Notebook: nanobody edits against an Actinomyces DUF3800 domain-containing protein

Target, DUF3800 domain-containing protein from Actinomyces (possibly one domain of it): MTVMAYGDESVRRRGVPEPVYLMGAYVHDTSQADPVAALSRFQHTRKLHWRDAKPKDKVAICQVIAAHGGKHLVIAAAPLEVGVREERARQRALGMLLVLLEQDYGVTRLVLERRDRAQDDKDRAVCSVMTRSGAVSDAMVLEHAYGVAESRLWVPDQVVGAYGDALAGDRSAWSHLEARTRVERVNLS
Starting nanobody, the first template, numbered sequentially along the chain: QVQLVETGGGLVQAGGSLRLSCATSGFNLRFYIVGWYRQAPGKERELVASITGGGRTKYADSVKGRFTISRDNAKNTISLEMNSLKPDDTAVYYCNIREYFDSGDSNWGQGTQVTVSS

The two are predicted to dock like this:
Amino acid sequence: MTVMAYGDESVRRRGVPEPVYLMGAYVHDTSQADPVAALSRFQHTRKLHWRDAKPKDKVAICQVIAAHGGKHLVIAAAPLEVGVREERARQRALGMLLVLLEQDYGVTRLVLERRDRAQDDKDRAVCSVMTRSGAVSDAMVLEHAYGVAESRLWVPDQVVGAYGDALAGDRSAWSHLEARTRVERVNLS
Amino acid sequence: QVQLVETGGGLVQAGGSLRLSCATSGFNLRFYIVGWYRQAPGKERELVASITGGGRTKYADSVKGRFTISRDNAKNTISLEMNSLKPDDTAVYYCNIREYFDSGDSNWGQGTQVTVSS
């Protein structure tokens, strides 16, 4: 059976040692159950969003995710200094993510949280650069979906949220995900 | 923090061989495109060979079949095996490491002179 990845981003500028652009990914083995059904009880809207969750629910969310199969990645592009465009940080983080997904996880399909059309086109351009250069194979496919239509996108939102909270000094949720999450850095300096 | 040091240049007669090496530090080669460029007097710097983190190579037409680029991620080294050298290969050879999206501010070594005599 195949593995697929689902990705989302977060930016942290205040309360952290340095400003950072976070790109997270959830690697789902399609032969295994995902945590979405168990996560639905925490949603306040048509999707689950980390910033909307109560503090006690954040720990429980990460415990649910940790109780299910799958692996996680966080690419931290830092420092996100004044003058460094967020889109450039994203391009570099996404490029690294695609290499890791294919080479280490055998993933050739990544679904990202949809943004506007111009922003989504920039993501597709990153994938095109990576395939044309040969950094990843021509099998690599990048798609976009809304979290209301593809609930597996809820998972990387929680993972980057928990990691961001850990950078800000609160590891209580992150401690449950750490063992199954790979963290990599892109140096923006 | 990134350092690139080229070695292996020198004087060689036409038809000879050289092996260039680039020692790198401060990053993981796997996530970058790396390569060798050269610049002859009065000419623009040109790509000789490149290799991606995934191992795919690209060569200038003028060196295909004669030059071989390789990398060793564990040792952080990039190599260029140069065979059947011609006087036209005379140039300073530079090791280069760059992101896939930013070629303007990439990391360059200091260069190593290759001189091919007739």
């Amino acid at each position: 059976m195949t593995v697929m990845a689902y990705g989302d981003e977060s930016v942290r500028r205040r309360g952290v040692p340095e400003p950072v652009y976070l790109m997270g990914a959830y690697v789902h083995d399609t032969s295994q159950a995902d945590p979405v059904a168990a996560l639905s009880r925490f949603q306040h809207t048509r999707k689950l969003h980390w910033r909307d969750a109560k503090p006690k629910d954040k720990v429980a969310i990460c415990q649910v995710i940790a109780a299910h199969g799958g692996k996680h990645l966080v690419i931290a592009a830092a420092p996100l200094e004044v003058g460094v465009r967020e889109e450039r940080a994203r391009q570099r983080a996404l490029g690294m993510l695609l290499v890791l997904l294919e080479q280490d996880y055998g993933v050739t399909r990544l679904v990202l949280e949809r943004r506007d059309r111009a922003q989504d086109d920039k993501d597709r351009a990153v994938c095109s650069v990576m395939t044309r250069s040969g950094a990843v194979s021509d099998a690599m496919v990048l798609e976009h979906a809304y979290g209301v239509a593809e609930s597996r996108l809820w998972v990387p939102d929680q993972v980057v949220g928990a990691y961001g909270d850990a950078l800000a000094g609160d590891r209580s949720a992150w401690s449950h995900l750490e063992a199954r999450t790979r963290v990599e850095r892109v140096n923006l300096s | 923090q990134v350092q690139l040091v080229e070695t292996g240049g020198g004087l060689v007669q036409a038809g000879g061989s050289l092996r260039l090496s680039c020692a790198t530090s401060g990053f993981n080669l796997r996530f970058y495109i790396v390569g060798w460029y050269r610049q002859a007097p009065g000419k623009e710097r040109e790509l000789v060979a490149s290799i991606t983190g995934g191992g795919r190579t690209k060569y200038a037409d003028s060196v295909k079949g004669r030059f071989t680029i390789s990398r060793d991620n564990a040792k952080n080294t990039i190599s260029l095996e140069m065979n059947s050298l011609k006087p036209d290969d005379t140039a300073v050879y530079y090791c280069n490491i760059r992101e896939y999206f930013d070629s303007g501010d990439s990391n360059w070594g200091q260069g190593t002179q290759v001189t091919v005599s007739s």

The structures here are computed models, and every effect on binding is a prediction drawn from them, not a measurement.

1. Trial 1 was T52W, in CDR2. Predicted affinity flag: down. The template stayed as it was. Thr52 had made a side-chain hydrogen bond to the backbone of the target's Gly134. The model could not place Trp52 reliably, so its new contacts are unknown. A likely reason is size: tryptophan is far bulkier than threonine.

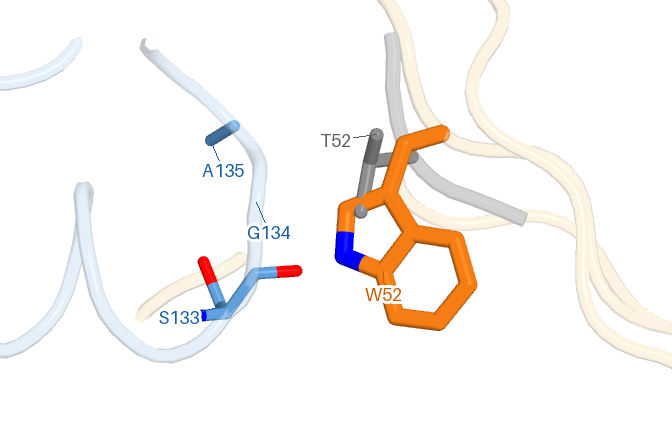
Close-up of T52W, with the old side chain in gray, the new one in orange and target residues Ser133, Gly134 and Ala135 in blue. Only one of the repeated predictions is pictured each time, with dashes for its possible hydrogen bonds; the text counts only contacts that most of the models share.

2. Trial 2 joined G53Y and G54T in CDR2 with Y100S in CDR3. With all three made, the binder was expected to bind the target far worse, and the template was kept. Gly53 had only grazed the target's Gln103, and Gly54 its Gln103 and Ala135. Tyr100 had rested against the target's Met130, Ser133 and Ala135. None of the new residues was placed reliably. Serine is too small to replace a tyrosine ring, which may have contributed, but the trial cannot separate the three edits.

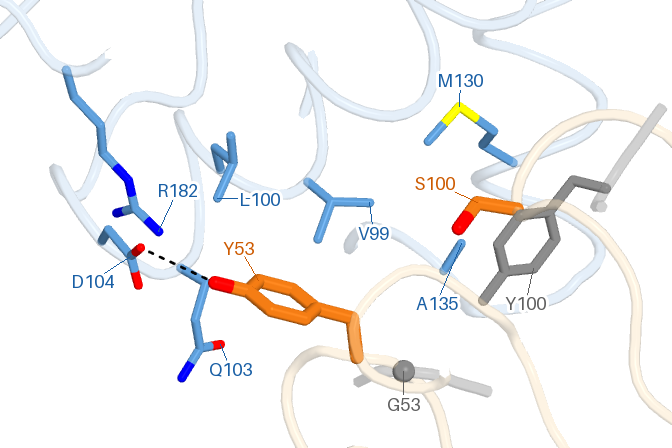
Close-up of Y100S and G53Y, with target residues Val99, Leu100, Gln103, Asp104, Met130, Ala135 and Arg182.

3. Trial 3 was R30N, in CDR1. The edit was predicted to make a much looser binder than the template, which was retained. Arg30 had formed a hydrogen bond to the target's Gln103 and a salt bridge with its Asp104, although the target's Arg182, also positive, sat nearby. Asn30 had no dependable placement. Asparagine carries no charge, so it could not have kept the salt bridge, and that probably mattered.

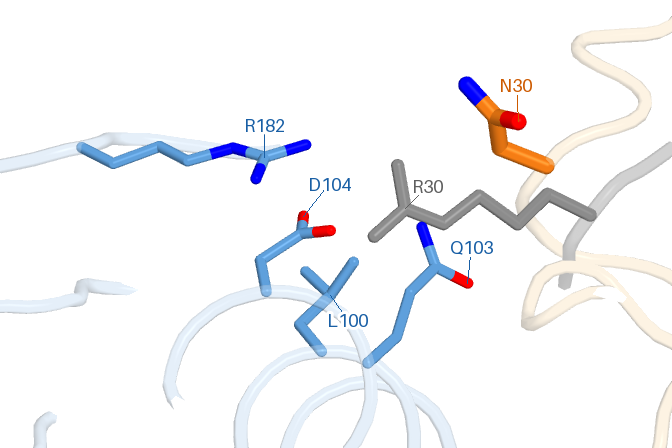
Close-up of R30N, with target residues Leu100, Gln103, Asp104 and Arg182.

4. Trial 4 was Y100I, in CDR3. Variant Y100I: predicted affinity loss, plain in size. The template did not change. Tyr100 had lain against the target's Met130, Ser133 and Ala135, while the pose of Ile100 was too uncertain to read. Isoleucine is greasy but has neither a ring nor a hydroxyl, which may be why it fell short here.

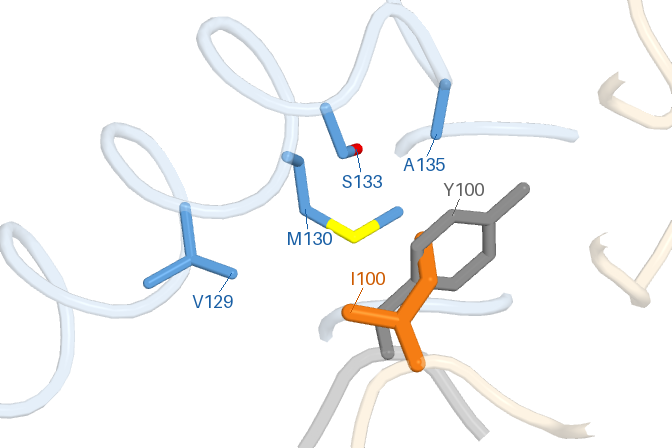
Close-up of Y100I, with target residues Val129, Met130, Ser133 and Ala135.

5. Trial 5 was F101V, in CDR3. The variant was predicted to bind about as strongly as the template, which was not replaced. Phe101 had nestled among the target's Gln91, Arg92, Gly95, Val126, Val129 and Met130. The smaller Val101 touched only Gln91 and Arg92, and the binder's Glu99 lost its salt bridge with the target's Arg88. Such losses would normally point to a drop in predicted affinity, so the contacts do not explain the even result.

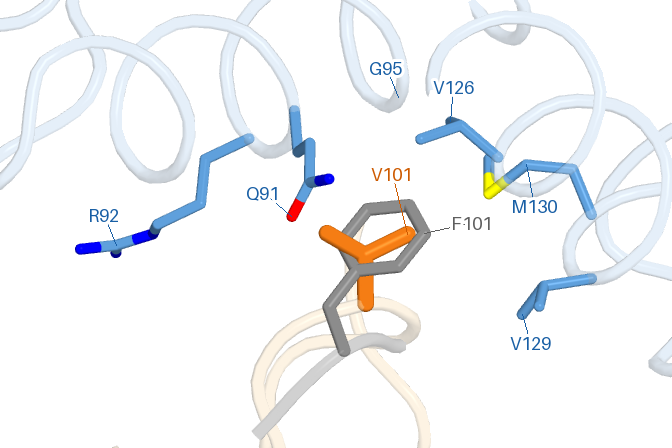
Close-up of F101V, with target residues Gln91, Arg92, Gly95, Val126, Val129 and Met130.

6. Trial 6 was T52S, in CDR2. Compared with the template, the edit was predicted to enhance affinity for the target, and the variant became the new template. Ser52 kept the side-chain hydrogen bond to the backbone of the target's Gly134 and also lay against that residue. Elsewhere, the binder's Arg56 gained a hydrogen bond to the backbone of the target's Thr131 and a salt bridge with its Asp138, while the binder's Asp102 lost its contact and salt bridge with the target's Arg88. Serine keeps threonine's hydroxyl in a smaller side chain, which may suit this spot.

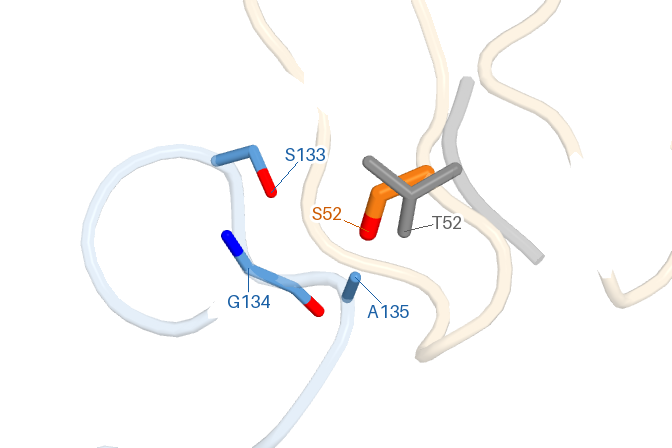
Close-up of T52S, with target residues Ser133, Gly134 and Ala135.

7. Trial 7 was E99D, in CDR3. Predicted affinity flag: up. The variant was carried forward as the template. Glu99 had touched the target's Arg92 and formed a salt bridge with it; Asp99 formed one with the target's Arg88 instead. The binder's Arg56 lost its bonds to the target's Thr131 and Asp138. Aspartate keeps the negative charge on a shorter side chain, which perhaps fits better here, though the contact changes alone do not show a clear gain.

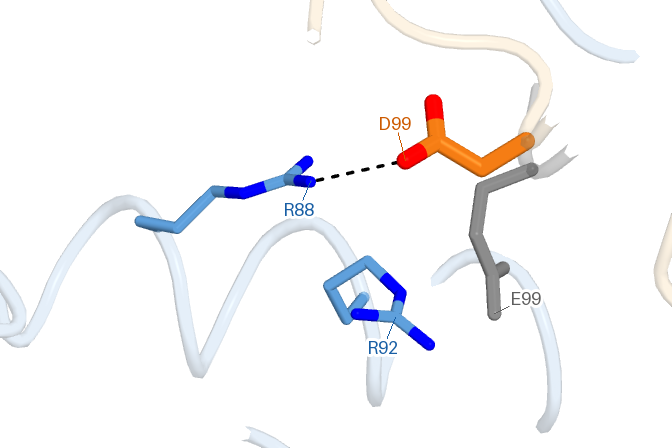
Close-up of E99D, with target residues Arg88 and Arg92.

8. Trial 8 was Y100R, in CDR3. With this edit, the binder was expected to bind the target far worse, and the template held. Tyr100 had again rested against the target's Met130, Ser133 and Ala135. Arg100 could not be placed with confidence. Its long, charged side chain was probably a poor replacement for an aromatic ring beside Met130 and Ala135.

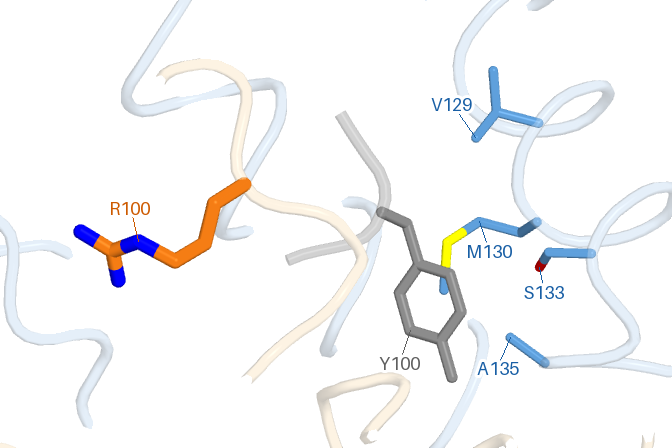
Close-up of Y100R, the variant laid onto the earlier design's pose, with target residues Val129, Met130, Ser133 and Ala135.

9. Trial 9 was R30N again, now on the current template. It was predicted to make the binder much looser, and the template was left alone. This time the new residue was placed: Asn30 made a hydrogen bond to the target's Gln103, but the salt bridge between Arg30 and the target's Asp104 was gone. The binder's Phe101 gained contact with the target's Arg92, and its Arg56 lost contact with Ser133. Losing the charge pair probably outweighed any relief from the nearby, like-charged Arg182.

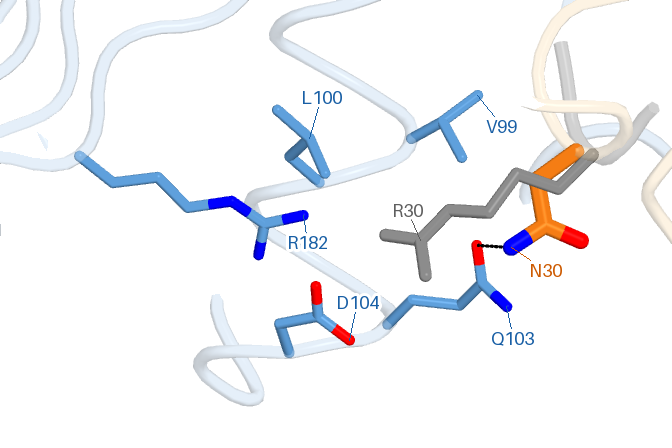
Close-up of R30N on the later template, with target residues Val99, Leu100, Gln103, Asp104 and Arg182.

10. Trial 10 was S52H, in CDR2. Variant S52H: predicted affinity loss, plain in size. The template stood. Ser52 had bonded through its side chain to the backbone of the target's Gly134. His52 bonded to the backbone of the neighboring Ser133 instead and lay against that residue. Polarity alone was evidently not enough in the model; histidine's greater bulk may have forced the shift.

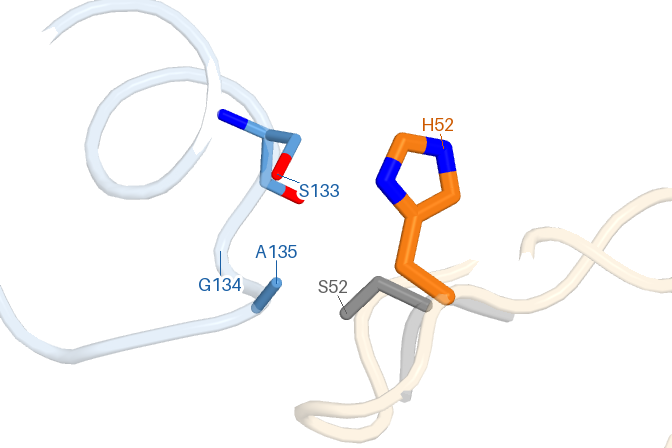
Close-up of S52H, with target residues Ser133, Gly134 and Ala135.

11. Trial 11 combined I33L in CDR1, G53S in CDR2 and R98S in CDR3. The triple variant was predicted to bind more strongly than the template, and it took over that role. Positions 33 and 98 had no lasting contact with the target before or after. Gly53 had only brushed the target's Gln103; Ser53 lay against Val99 and Ala135, and its backbone bonded to Gln103. The binder's Gly54 also gained a backbone-to-backbone hydrogen bond with Ala135. The new contacts cluster around position 53, where a small side chain may fill space, but no edit was tested alone.

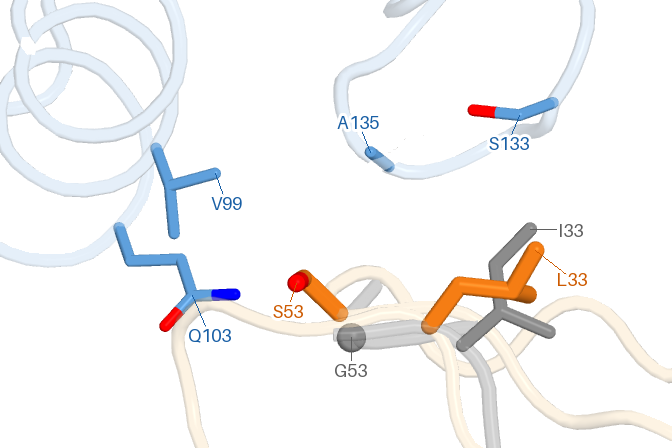
Close-up of G53S and I33L, with target residues Val99, Gln103, Ser133 and Ala135.

12. Trial 12 was S106Q, in CDR3. Compared with the template, the edit was predicted to preserve affinity for the target, and the template was not updated. Neither Ser106 nor Gln106 had a lasting target contact. The binder's Asp99 lost its contact and salt bridge with the target's Arg92, yet the prediction hardly moved, and the contacts do not say why.

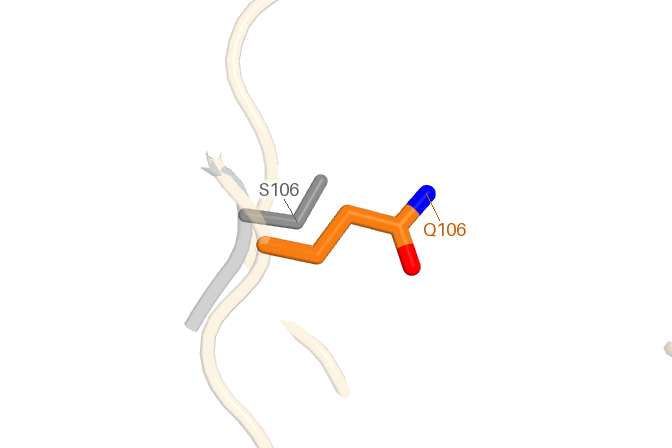
Close-up of S106Q; no target residue is close enough to be drawn.

13. Trial 13 joined Y32W in CDR1 with S53D and G54D in CDR2. Predicted affinity flag: down, by a large margin. The template remained in place. Tyr32 had lightly touched the target's Arg92 and Met96. Ser53 had lain against Val99 and Ala135, with a backbone hydrogen bond to Gln103, and Gly54 had made backbone bonds with Gly134 and Ala135. No new residue had a reliable pose. Adding two negative charges to a closely fitted loop may have hurt, but the edits cannot be judged separately.

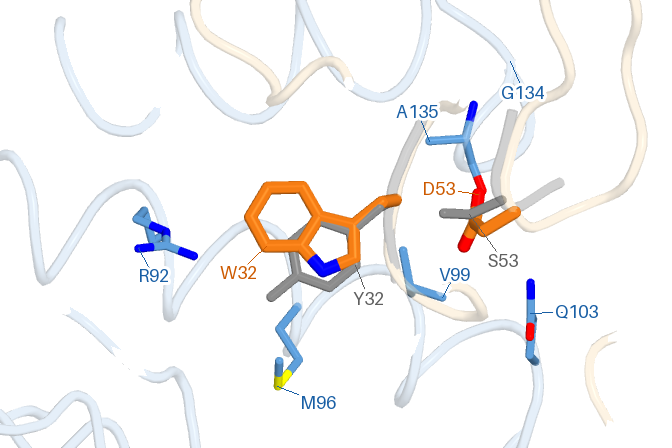
Close-up of S53D and Y32W, the variant laid onto the earlier design's pose, with target residues Arg92, Met96, Val99, Gln103, Gly134 and Ala135.

14. Trial 14 was S53V, in CDR2. With this edit, the binder was expected to bind the target far worse, so the template persisted. Val53 still lay against the target's Val99 and Ala135, but its backbone bond to Gln103 disappeared. So did the bond from the binder's Ser52 to Gly134 and those from its Gly54 to Gly134 and Ala135. A new salt bridge between the binder's Asp102 and the target's Arg88 did not make up for this in the prediction. Valine is bulkier than serine and may have displaced the loop.

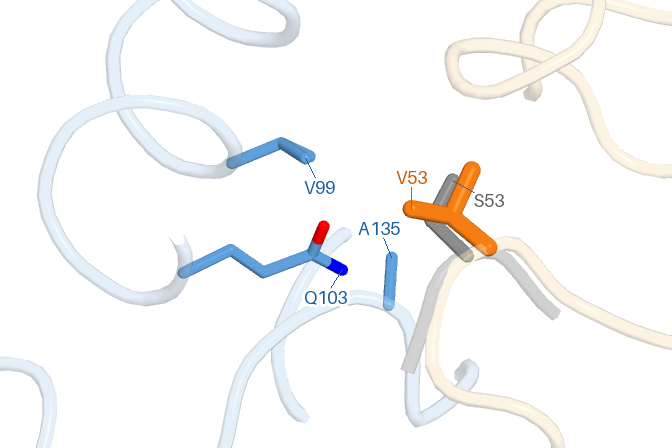
Close-up of S53V, with target residues Val99, Gln103 and Ala135.

15. Trial 15 was Y32P, in CDR1. The edit was predicted to make a far looser binder than the template, which was kept. Tyr32 had made only slight contact with the target's Arg92 and Met96, and Pro32 had no trustworthy pose. So little contact hardly accounts for so large a drop; proline's rigid backbone may have disturbed the loop itself.

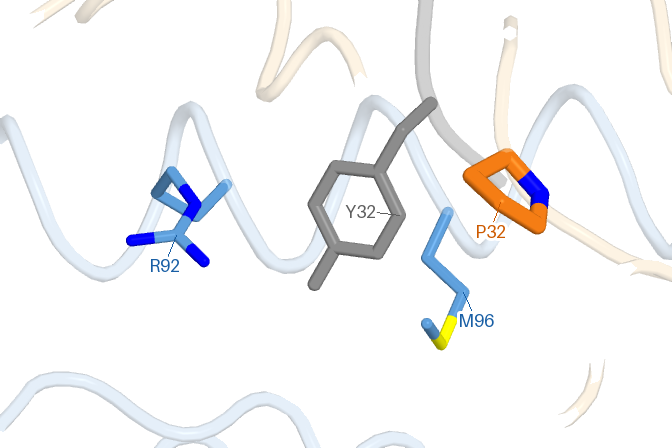
Close-up of Y32P, with target residues Arg92 and Met96.

16. Trial 16 combined K58N in CDR2 with S103P and S106Q in CDR3. Triple variant: predicted affinity parity. The template carried on unchanged. None of the three positions had a lasting target contact before or after. The binder's Phe101 gained contact with the target's Arg92, while its Asp99 lost the salt bridge with Arg88. The edited residues lay away from the target, which probably explains the small effect.

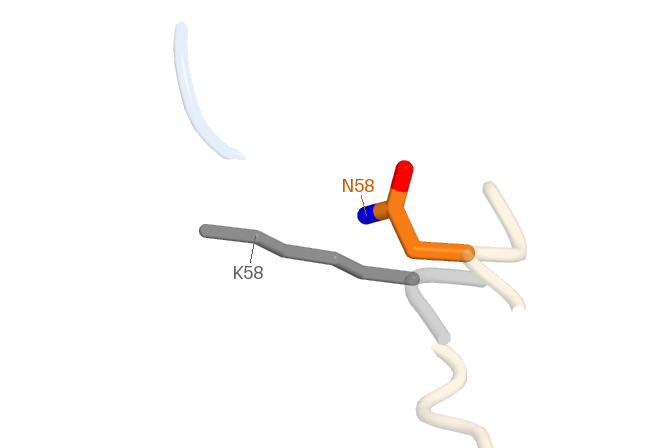
Close-up of K58N; no target residue is close enough to be drawn.

17. Trial 17 joined N28T and L33E in CDR1 with S98G in CDR3. The variant was predicted to bind far less strongly, and the template was retained. Asn28 had just grazed the target's Glu184, while Leu33 and Ser98 had no lasting target contact. None of the replacements was placed reliably. Putting a charge in place of greasy Leu33 may have upset the binder's own packing, but the trial does not isolate that edit.

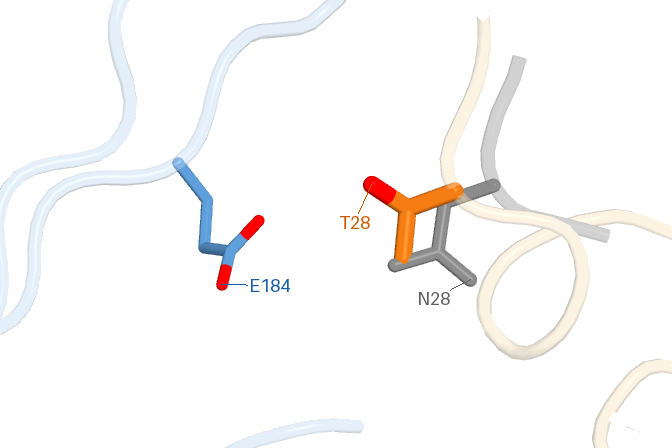
Close-up of N28T, with target residue Glu184.

The overall best was the variant from trial 11, which carries I33L, T52S, G53S, R98S and E99D and is predicted to bind far better than the starting nanobody.

Final design: QVQLVETGGGLVQAGGSLRLSCATSGFNLRFYLVGWYRQAPGKERELVASISSGGRTKYADSVKGRFTISRDNAKNTISLEMNSLKPDDTAVYYCNISDYFDSGDSNWGQGTQVTVSS

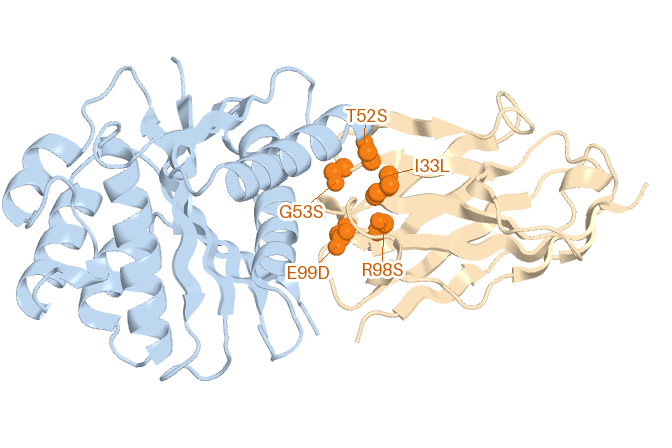
The whole final complex, with the target in pale blue, the binder in pale orange and the side chains that differ from the start as orange spheres.

What this target wants from a binder, as far as the predictions go, is a set of well-matched small, charged and aromatic side chains. In CDR1, they favor a positive charge at position 30 to pair with the target's Asp104; asparagine was predicted far worse on two templates. Phe31 lies against the target's Met96, Val99 and Leu100, but was never varied. Proline at position 32 is best avoided.

In CDR2, the predictions favor a small side chain with a hydroxyl at position 52, facing the target's Gly134, over tryptophan or histidine. Serine also looks suitable at position 53, though its support comes from a combined trial; valine there, tested alone, was predicted far worse. Gly54 bonds through its backbone to the target's Gly134 and Ala135, and both trials that replaced it fared badly, always alongside other edits.

In CDR3, an acid at position 99 suits the target's Arg88 and Arg92, with aspartate favored over glutamate. Position 100 calls for tyrosine against Met130, Ser133 and Ala135: isoleucine and arginine both lost ground in the predictions, as did serine in a combined trial. Position 101 is more forgiving, since valine roughly matched phenylalanine. Position 106, away from the target, tolerated glutamine with little predicted effect. Distance is no guarantee of safety, however: a charge at position 33 appeared in a variant predicted to fare much worse, though its share of the blame is unknown.